A nanobody against an archaeal DUF7352 domain-containing protein

The starting design is a nanobody of 114 residues that sits against several strands and a neighbouring loop of its target, a DUF7352 domain-containing protein from an archaeon. The structures and effects described here come from a computational model and have not been verified by experiment.

Target sequence: MKIFKYELKITDYQSLYLFEGAKILHIAEQDGKLFLWALVNPVAKHSWTVKIRIVGKGDSFNDIEEFPDFLGTAIMRSGSLVFHVFANLETKKQ

Starting nanobody: QVQLQESGGGLVQAGGSLRLSCAASGSPIEIFPVGWYRQAPGKQREFVAISAGEETDYAGSVKGRFTISRDNAKNTVYLQMNSLEPEDTAVYYCNVNKPRRDYWGQGTQVTVSA

Here is the predicted structure of the unmutated complex.
């Protein structure tokens, strides 16, 4: 298992494709960009789709049932930008 | 659906270099894990290199000599192979790791002579 870093776009919705069995560890700013760290098996045969929802201060978050997994809060630009990152970690939900 | 086409293989003397290319079509590959594997005659296919997110990883036997990279504008993955050894002789395959399914190219032969 290795720790991999993935850049997240600052946008309301996106999909991230991680190795199957990945465990998301942390969300943070680095050098003005938003990153996600995950513990991965880089020889896993398949990937998982992780649907990500980013919510800023004052944004509506009416679809929390679709994004039940809180990943963390990134504080950027010396505190002037705050982003809350949610996900749906199940790719085969019923 | 993704189609993968490797190229850049050939015959090279020990200590030489080759650059393999893997051109993808049918779907962008930027957001998926992509890698290189190899298979020598009579051996199982083995891991060589992987690129995913902001990271790369390598098999111990090639670390420091091989470099995986991407050109997302060309939807292409590369393997730069330096300081080649006869033990690197194999068919090299690229791989795209998507949900539910891996995609593989047909392979390109690399032969390293003493």

Numbering is sequential along each chain and follows no antibody scheme. The binder's CDR1 lies over target Tyr17 and Phe19. CDR2 covers Phe4 and Phe19, pairs its backbone with Lys5 and forms a salt bridge to Lys2. CDR3 reaches Tyr17 and hydrogen bonds to the target backbone along Ala44 to Ser47, while the framework touches Val43. Every change is made in the binder, and each variant is compared with the parent sequence, the best design up to that point.

The first variant, p.Ala52Gly, removes a CDR2 methyl group that packs against target Phe4 and Phe19. It is a far poorer predicted binder, and the model cannot place it reliably. Glycine probably leaves a gap between the aromatic rings, and its flexibility may also loosen the loop.

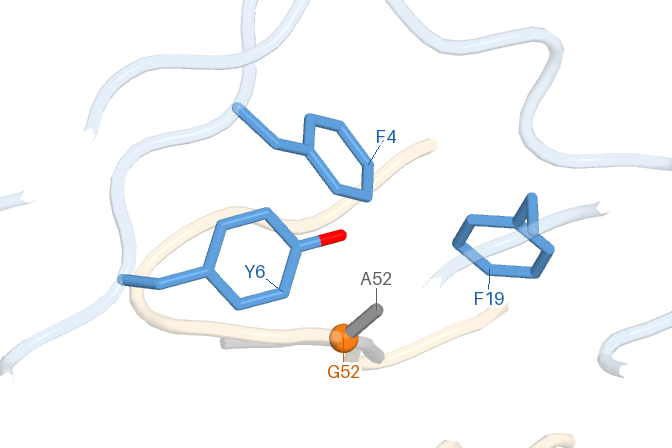
The p.Ala52Gly change beside target Phe4, Tyr6 and Phe19, with the old side chain in gray, the new one in orange and target residues in blue. In every panel, a dashed line is a polar contact in that particular model; the text counts only contacts that most of the models share.

In p.Phe32Tyr, a hydroxyl is added to a CDR1 ring that rests on target Tyr17. Predicted binding is essentially unchanged. The tyrosine makes the same contact, and its hydroxyl appears neither to find a partner nor to get in the way.

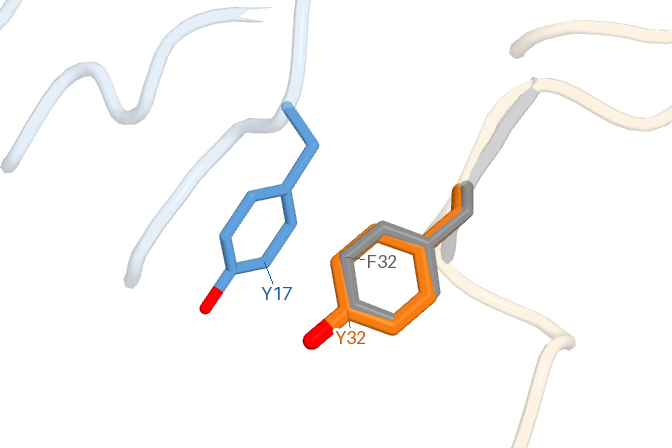
The p.Phe32Tyr change with target Tyr17.

Asp102 in CDR3 only grazes target Lys45 and His46. Replacing it through p.Asp102Trp is predicted to be harmful, and no dependable binding arrangement emerges. A large, rigid indole may be hard to accommodate beside this polar loop.

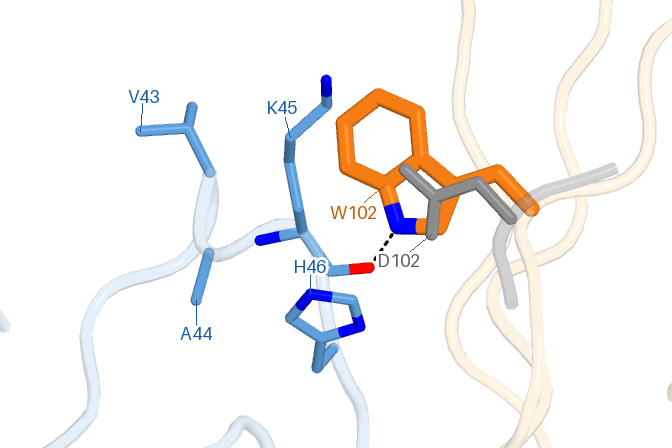
The p.Asp102Trp change with target Val43 to His46.

The change p.Lys98Leu affects another CDR3 residue in light contact, here with target His46 and Ser47. The predicted effect is neutral. Leucine stays just as marginal, which suggests that the lysine's charge contributes little.

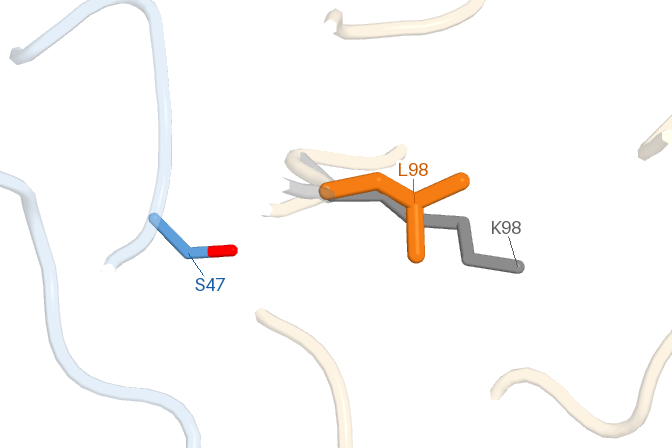
The p.Lys98Leu change with target Ser47.

The variant p.Phe32Lys/p.Arg101Gln alters the ring on target Tyr17 and an arginine that skims His46. The pair is predicted to be harmless, with no clear gain. Both contacts persist. Lysine can presumably lay its methylene chain against the tyrosine, so position 32 need not be aromatic.

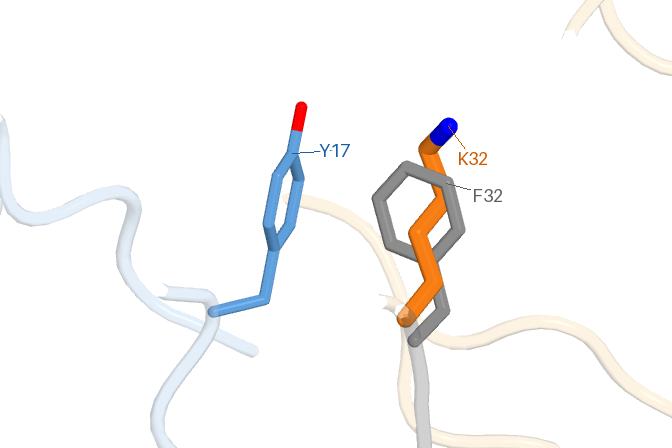
The p.Phe32Lys change with target Tyr17.

Next comes p.Ile31Thr/p.Glu55Arg. Ile31 lies against target Tyr17, while Glu55 packs on Phe4 and Lys5 and hydrogen bonds to the Lys5 backbone. The variant comes out far behind in the prediction, with its placement uncertain. Arginine cannot accept a hydrogen bond as a carboxylate does, and it brings positive charge toward target Lys2 and Lys5. That is a plausible cause, although the smaller, more polar threonine may share responsibility.

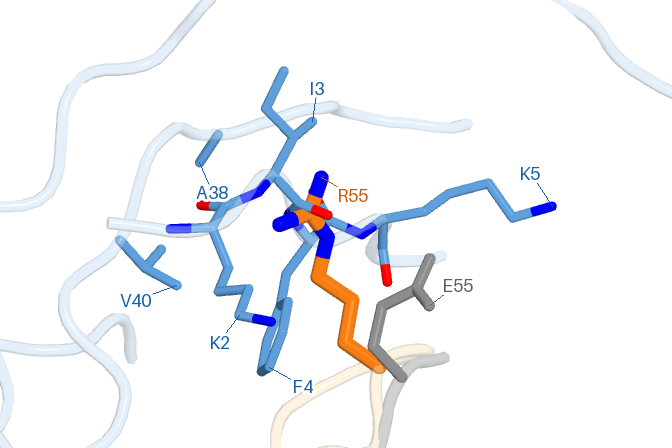
The p.Glu55Arg variant laid onto the earlier design's pose, with target Lys2 to Lys5, Ala38 and Val40.

In p.Pro99Thr/p.Arg100Ser, two CDR3 neighbours change: a proline touching target Tyr17 and an arginine that brushes His46 and Ser47. Predicted binding is sharply reduced, and the model settles on no convincing complex. Proline restricts the backbone, so its loss may unsettle the loop, but the two changes cannot be separated.

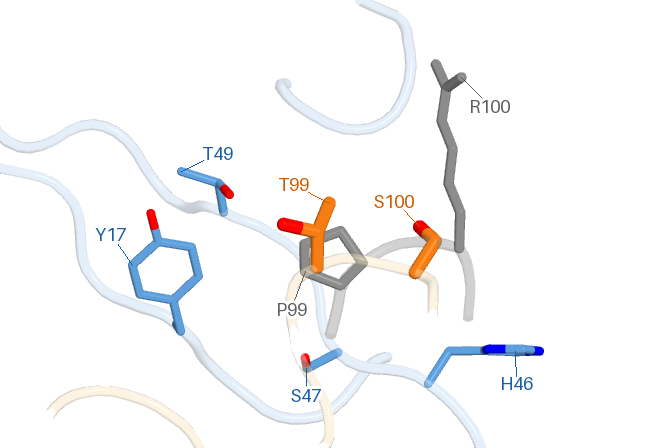
The p.Pro99Thr/p.Arg100Ser changes with target Tyr17, His46, Ser47 and Thr49.

The variant p.Ile31Leu/p.Pro99Ile replaces two residues that both contact target Tyr17. The predicted effect is strongly negative, again without a reliable placement. Both replacements are hydrophobic, so hydrophobicity alone seems insufficient. The loss of Pro99 is shared with the previous variant, although the leucine could also matter.

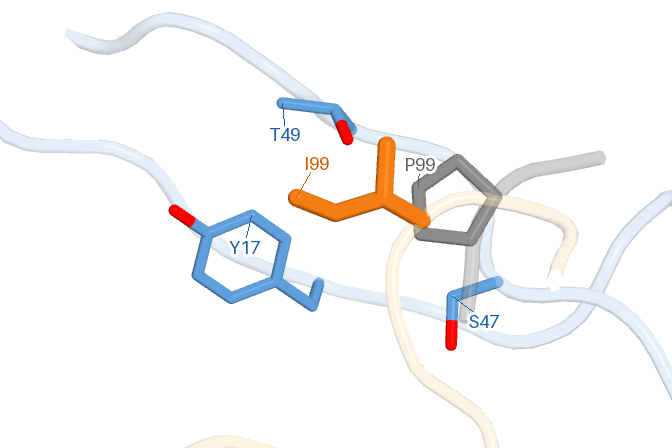
The p.Pro99Ile change with target Tyr17, Ser47 and Thr49.

With p.Ile31Tyr/p.Asp102Gln, the isoleucine on target Tyr17 changes together with the aspartate at the fringe of Lys45 and His46. This variant comes out ahead in the prediction and becomes the parent sequence. Tyr31 keeps the contact with Tyr17, and Gln102 now packs on Lys45 and hydrogen bonds to its backbone. A flexible amide may suit this loop better than a short carboxylate or a bulky indole, and the tyrosine offers a broad packing surface. Either or both could account for the gain.

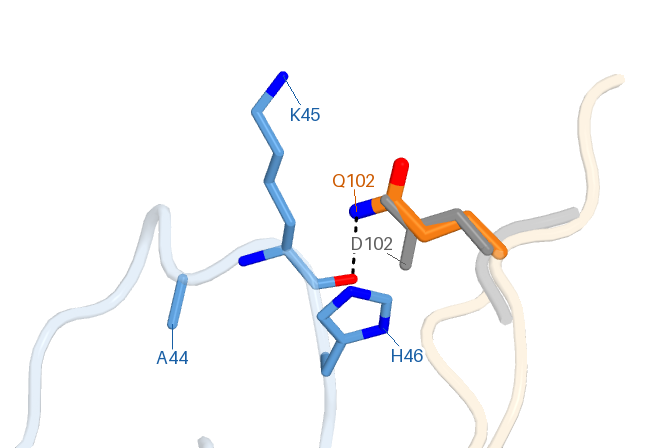
The p.Asp102Gln change with target Ala44, Lys45 and His46.

The variant p.Pro33Ile/p.Pro99Trp exchanges the CDR1 proline on target Phe19 and the CDR3 proline on Tyr17. It is a much poorer predicted binder, for which no trustworthy complex is found. Two loops lose a backbone restraint and gain bulk at once, and either could be disruptive. Suspicion of position 99 grows, though it has not been changed alone.

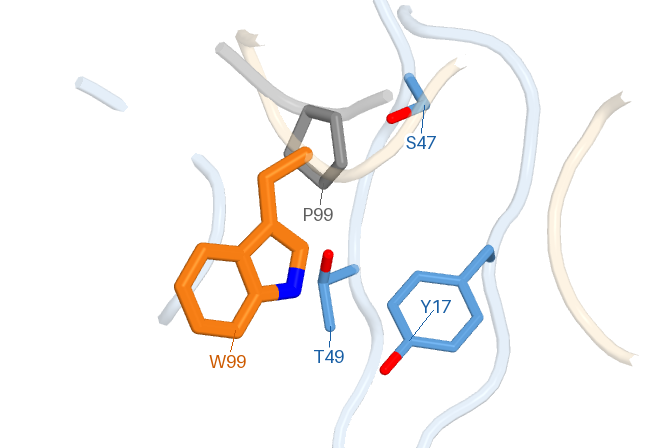
The p.Pro99Trp change with target Tyr17, Ser47 and Thr49.

The change p.Glu55Asp shortens by one methylene the acid that packs on target Phe4 and Lys5 and bonds to the Lys5 backbone. Predicted binding is improved, and the change is carried forward. Aspartate keeps the hydrogen bond and the Phe4 contact but no longer packs on Lys5. The shorter chain may make the same bond while giving up less freedom of movement.

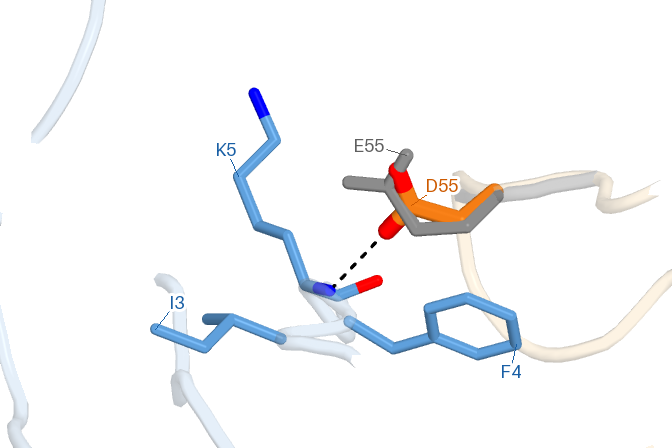
The p.Glu55Asp change with target Ile3, Phe4 and Lys5.

In the parent sequence, Asn97 hydrogen bonds to the backbone of target Ala44 and Ser47, packs on His46 and also bonds to Ser47 through its own backbone. With p.Asn97Lys, the design is a far better predicted binder and becomes the new parent sequence. Lysine packs on Phe19, Ala44, Lys45 and His46, retaining the bond to the Ala44 backbone and its own backbone bond to Ser47. Its length probably lets it bury methylene groups while offering its amine to a carbonyl.

The surroundings also adjust. Binder Pro33 now touches target Ser47, and the Lys98 bond to Ser47 becomes a backbone-to-backbone one. Pro99 loses its contact with Tyr17, and Gln102 its hydrogen bond to Lys45, so neither interaction appears essential in this arrangement.

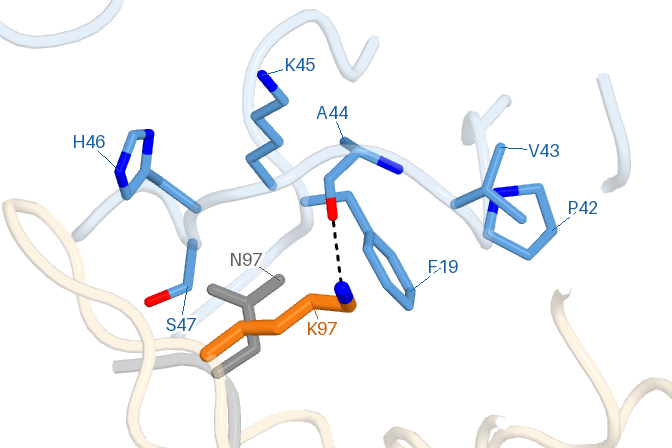
The p.Asn97Lys change with target Phe19 and Pro42 to Ser47.

The variant p.Glu30Ser/p.Tyr31Pro changes a glutamate with no lasting target contact and the tyrosine on target Tyr17. It comes out level in the prediction, so the parent sequence stays. Pro31 still packs on Tyr17, and Pro99 regains its contact there. An aromatic ring at position 31 seems dispensable in this setting.

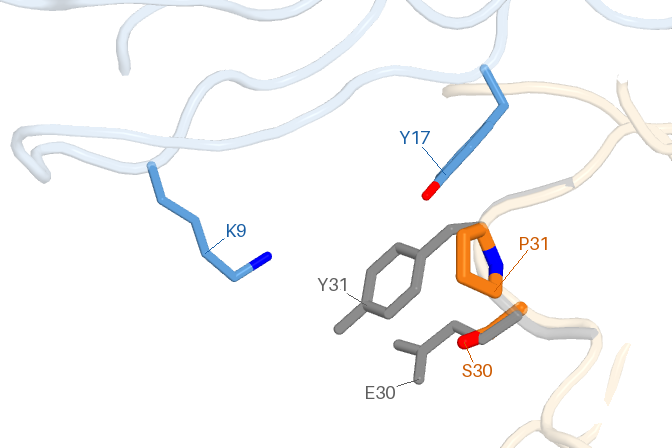
The p.Tyr31Pro and p.Glu30Ser changes with target Lys9 and Tyr17.

The change p.Lys98Met concerns a residue now linked to target Ser47 from backbone to backbone. Predicted binding is about the same. Methionine preserves the bond, as expected of an interaction that does not use the side chain.

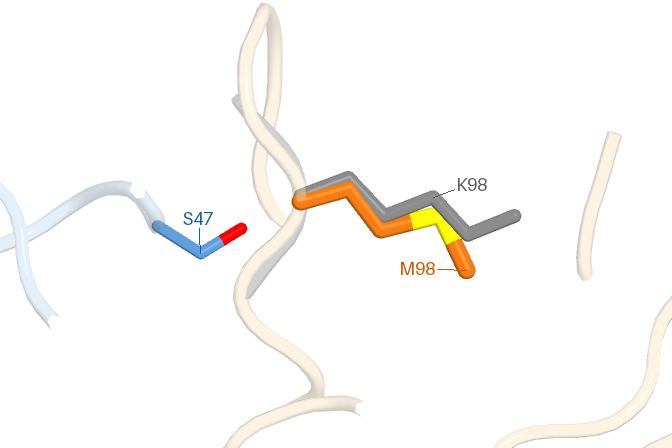
The p.Lys98Met change with target Ser47.

Glu54 pairs its backbone with target Lys5, packs on Lys5 and Phe35, and lies near the like charge of Glu7. The predicted effect of p.Glu54Leu is negligible. Leucine keeps the pairing and packing, and binder Asp57 picks up a contact with target Pro42. Removing the apparent repulsion brings no clear benefit, perhaps because water already screens it.

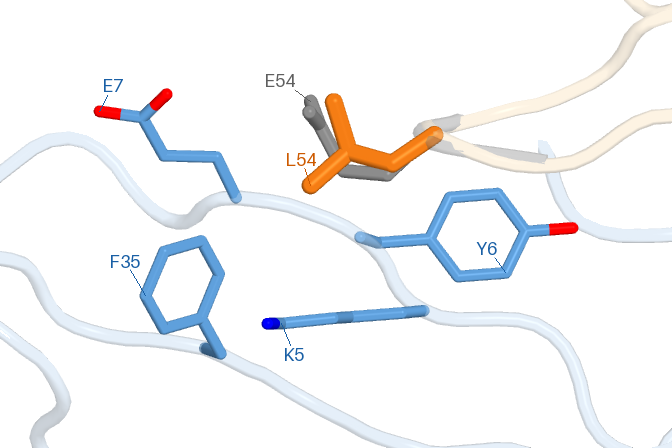
The p.Glu54Leu change with target Lys5, Tyr6, Glu7 and Phe35.

The combination p.Glu30Ser/p.Lys98Met revisits the glutamate without a steady contact and the lysine bonded to target Ser47. It is predicted to be harmless but no improvement. Ser30 finds no regular partner and Met98 keeps the backbone bond, consistent with both side chains mattering little.

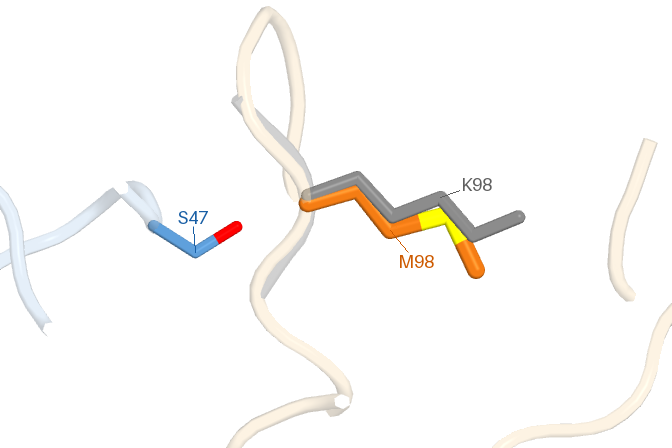
The p.Lys98Met change with target Ser47.

In p.Tyr31Trp, the ring that rests on target Tyr17 is enlarged. Predicted binding is practically unchanged. Tryptophan packs on the same residue, suggesting that there is room here but little reward for filling it.

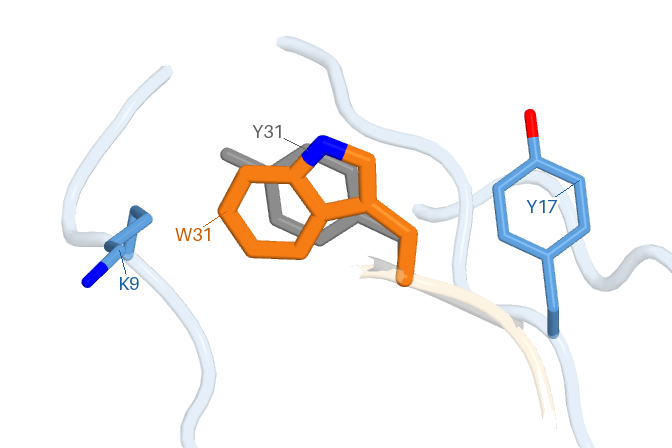
The p.Tyr31Trp change with target Lys9 and Tyr17.

The change p.Ala52Trp puts an indole in place of the methyl group against target Phe4 and Phe19. It is predicted to be very harmful, and the model loses any dependable placement. Taken with the glycine result, this suggests a snug site that a methyl group fills and a large ring overcrowds.

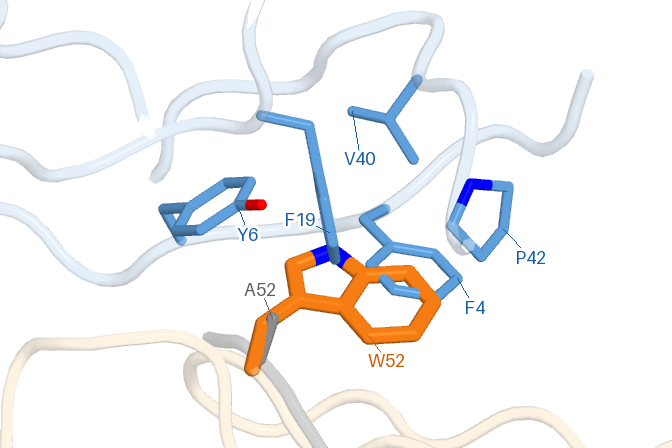
The p.Ala52Trp variant laid onto the earlier design's pose, with target Phe4, Tyr6, Phe19, Val40 and Pro42.

The best design overall is p.Ile31Tyr/p.Glu55Asp/p.Asn97Lys/p.Asp102Gln. It comes out far ahead of the starting design in the prediction, and its interface is modelled with confidence.

Final nanobody: QVQLQESGGGLVQAGGSLRLSCAASGSPIEYFPVGWYRQAPGKQREFVAISAGEDTDYAGSVKGRFTISRDNAKNTVYLQMNSLEPEDTAVYYCNVKKPRRQYWGQGTQVTVSA

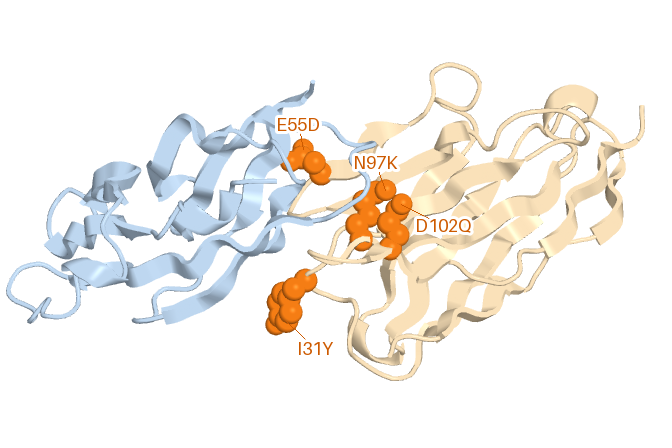
The whole final complex, with the target in pale blue, the binder in pale orange and the side chains that differ from the start as orange spheres.

The predictions favor a binder that fits closely over target Phe4 and Phe19 and hydrogen bonds to exposed backbone on either side. Binder position 52 is best served by alanine, with Pro33 and Ile50 also covering Phe19. At position 55, a short acid suits the backbone of target Lys5. At position 97, lysine gives the largest predicted gain, reaching Phe19 while bonding to Ala44. The backbones of positions 54, 97 and 98 secure target Lys5 and Ser47. The Asp57 salt bridge to target Lys2 and the Phe47 contact with Val43 remain in the final design, but their importance is untested.

The edges allow more freedom. Binder positions 31 and 32 accept varied side chains that can lie against target Tyr17, and positions 30, 54 and 98 tolerate the replacements tried. Glutamine suits position 102, though its benefit cannot be separated from that of Tyr31. The predictions argue against glycine or tryptophan at 52 and tryptophan at 102. With less certainty, because the evidence comes from paired changes, they also argue against arginine at 55 and against replacing Pro33 or, especially, Pro99.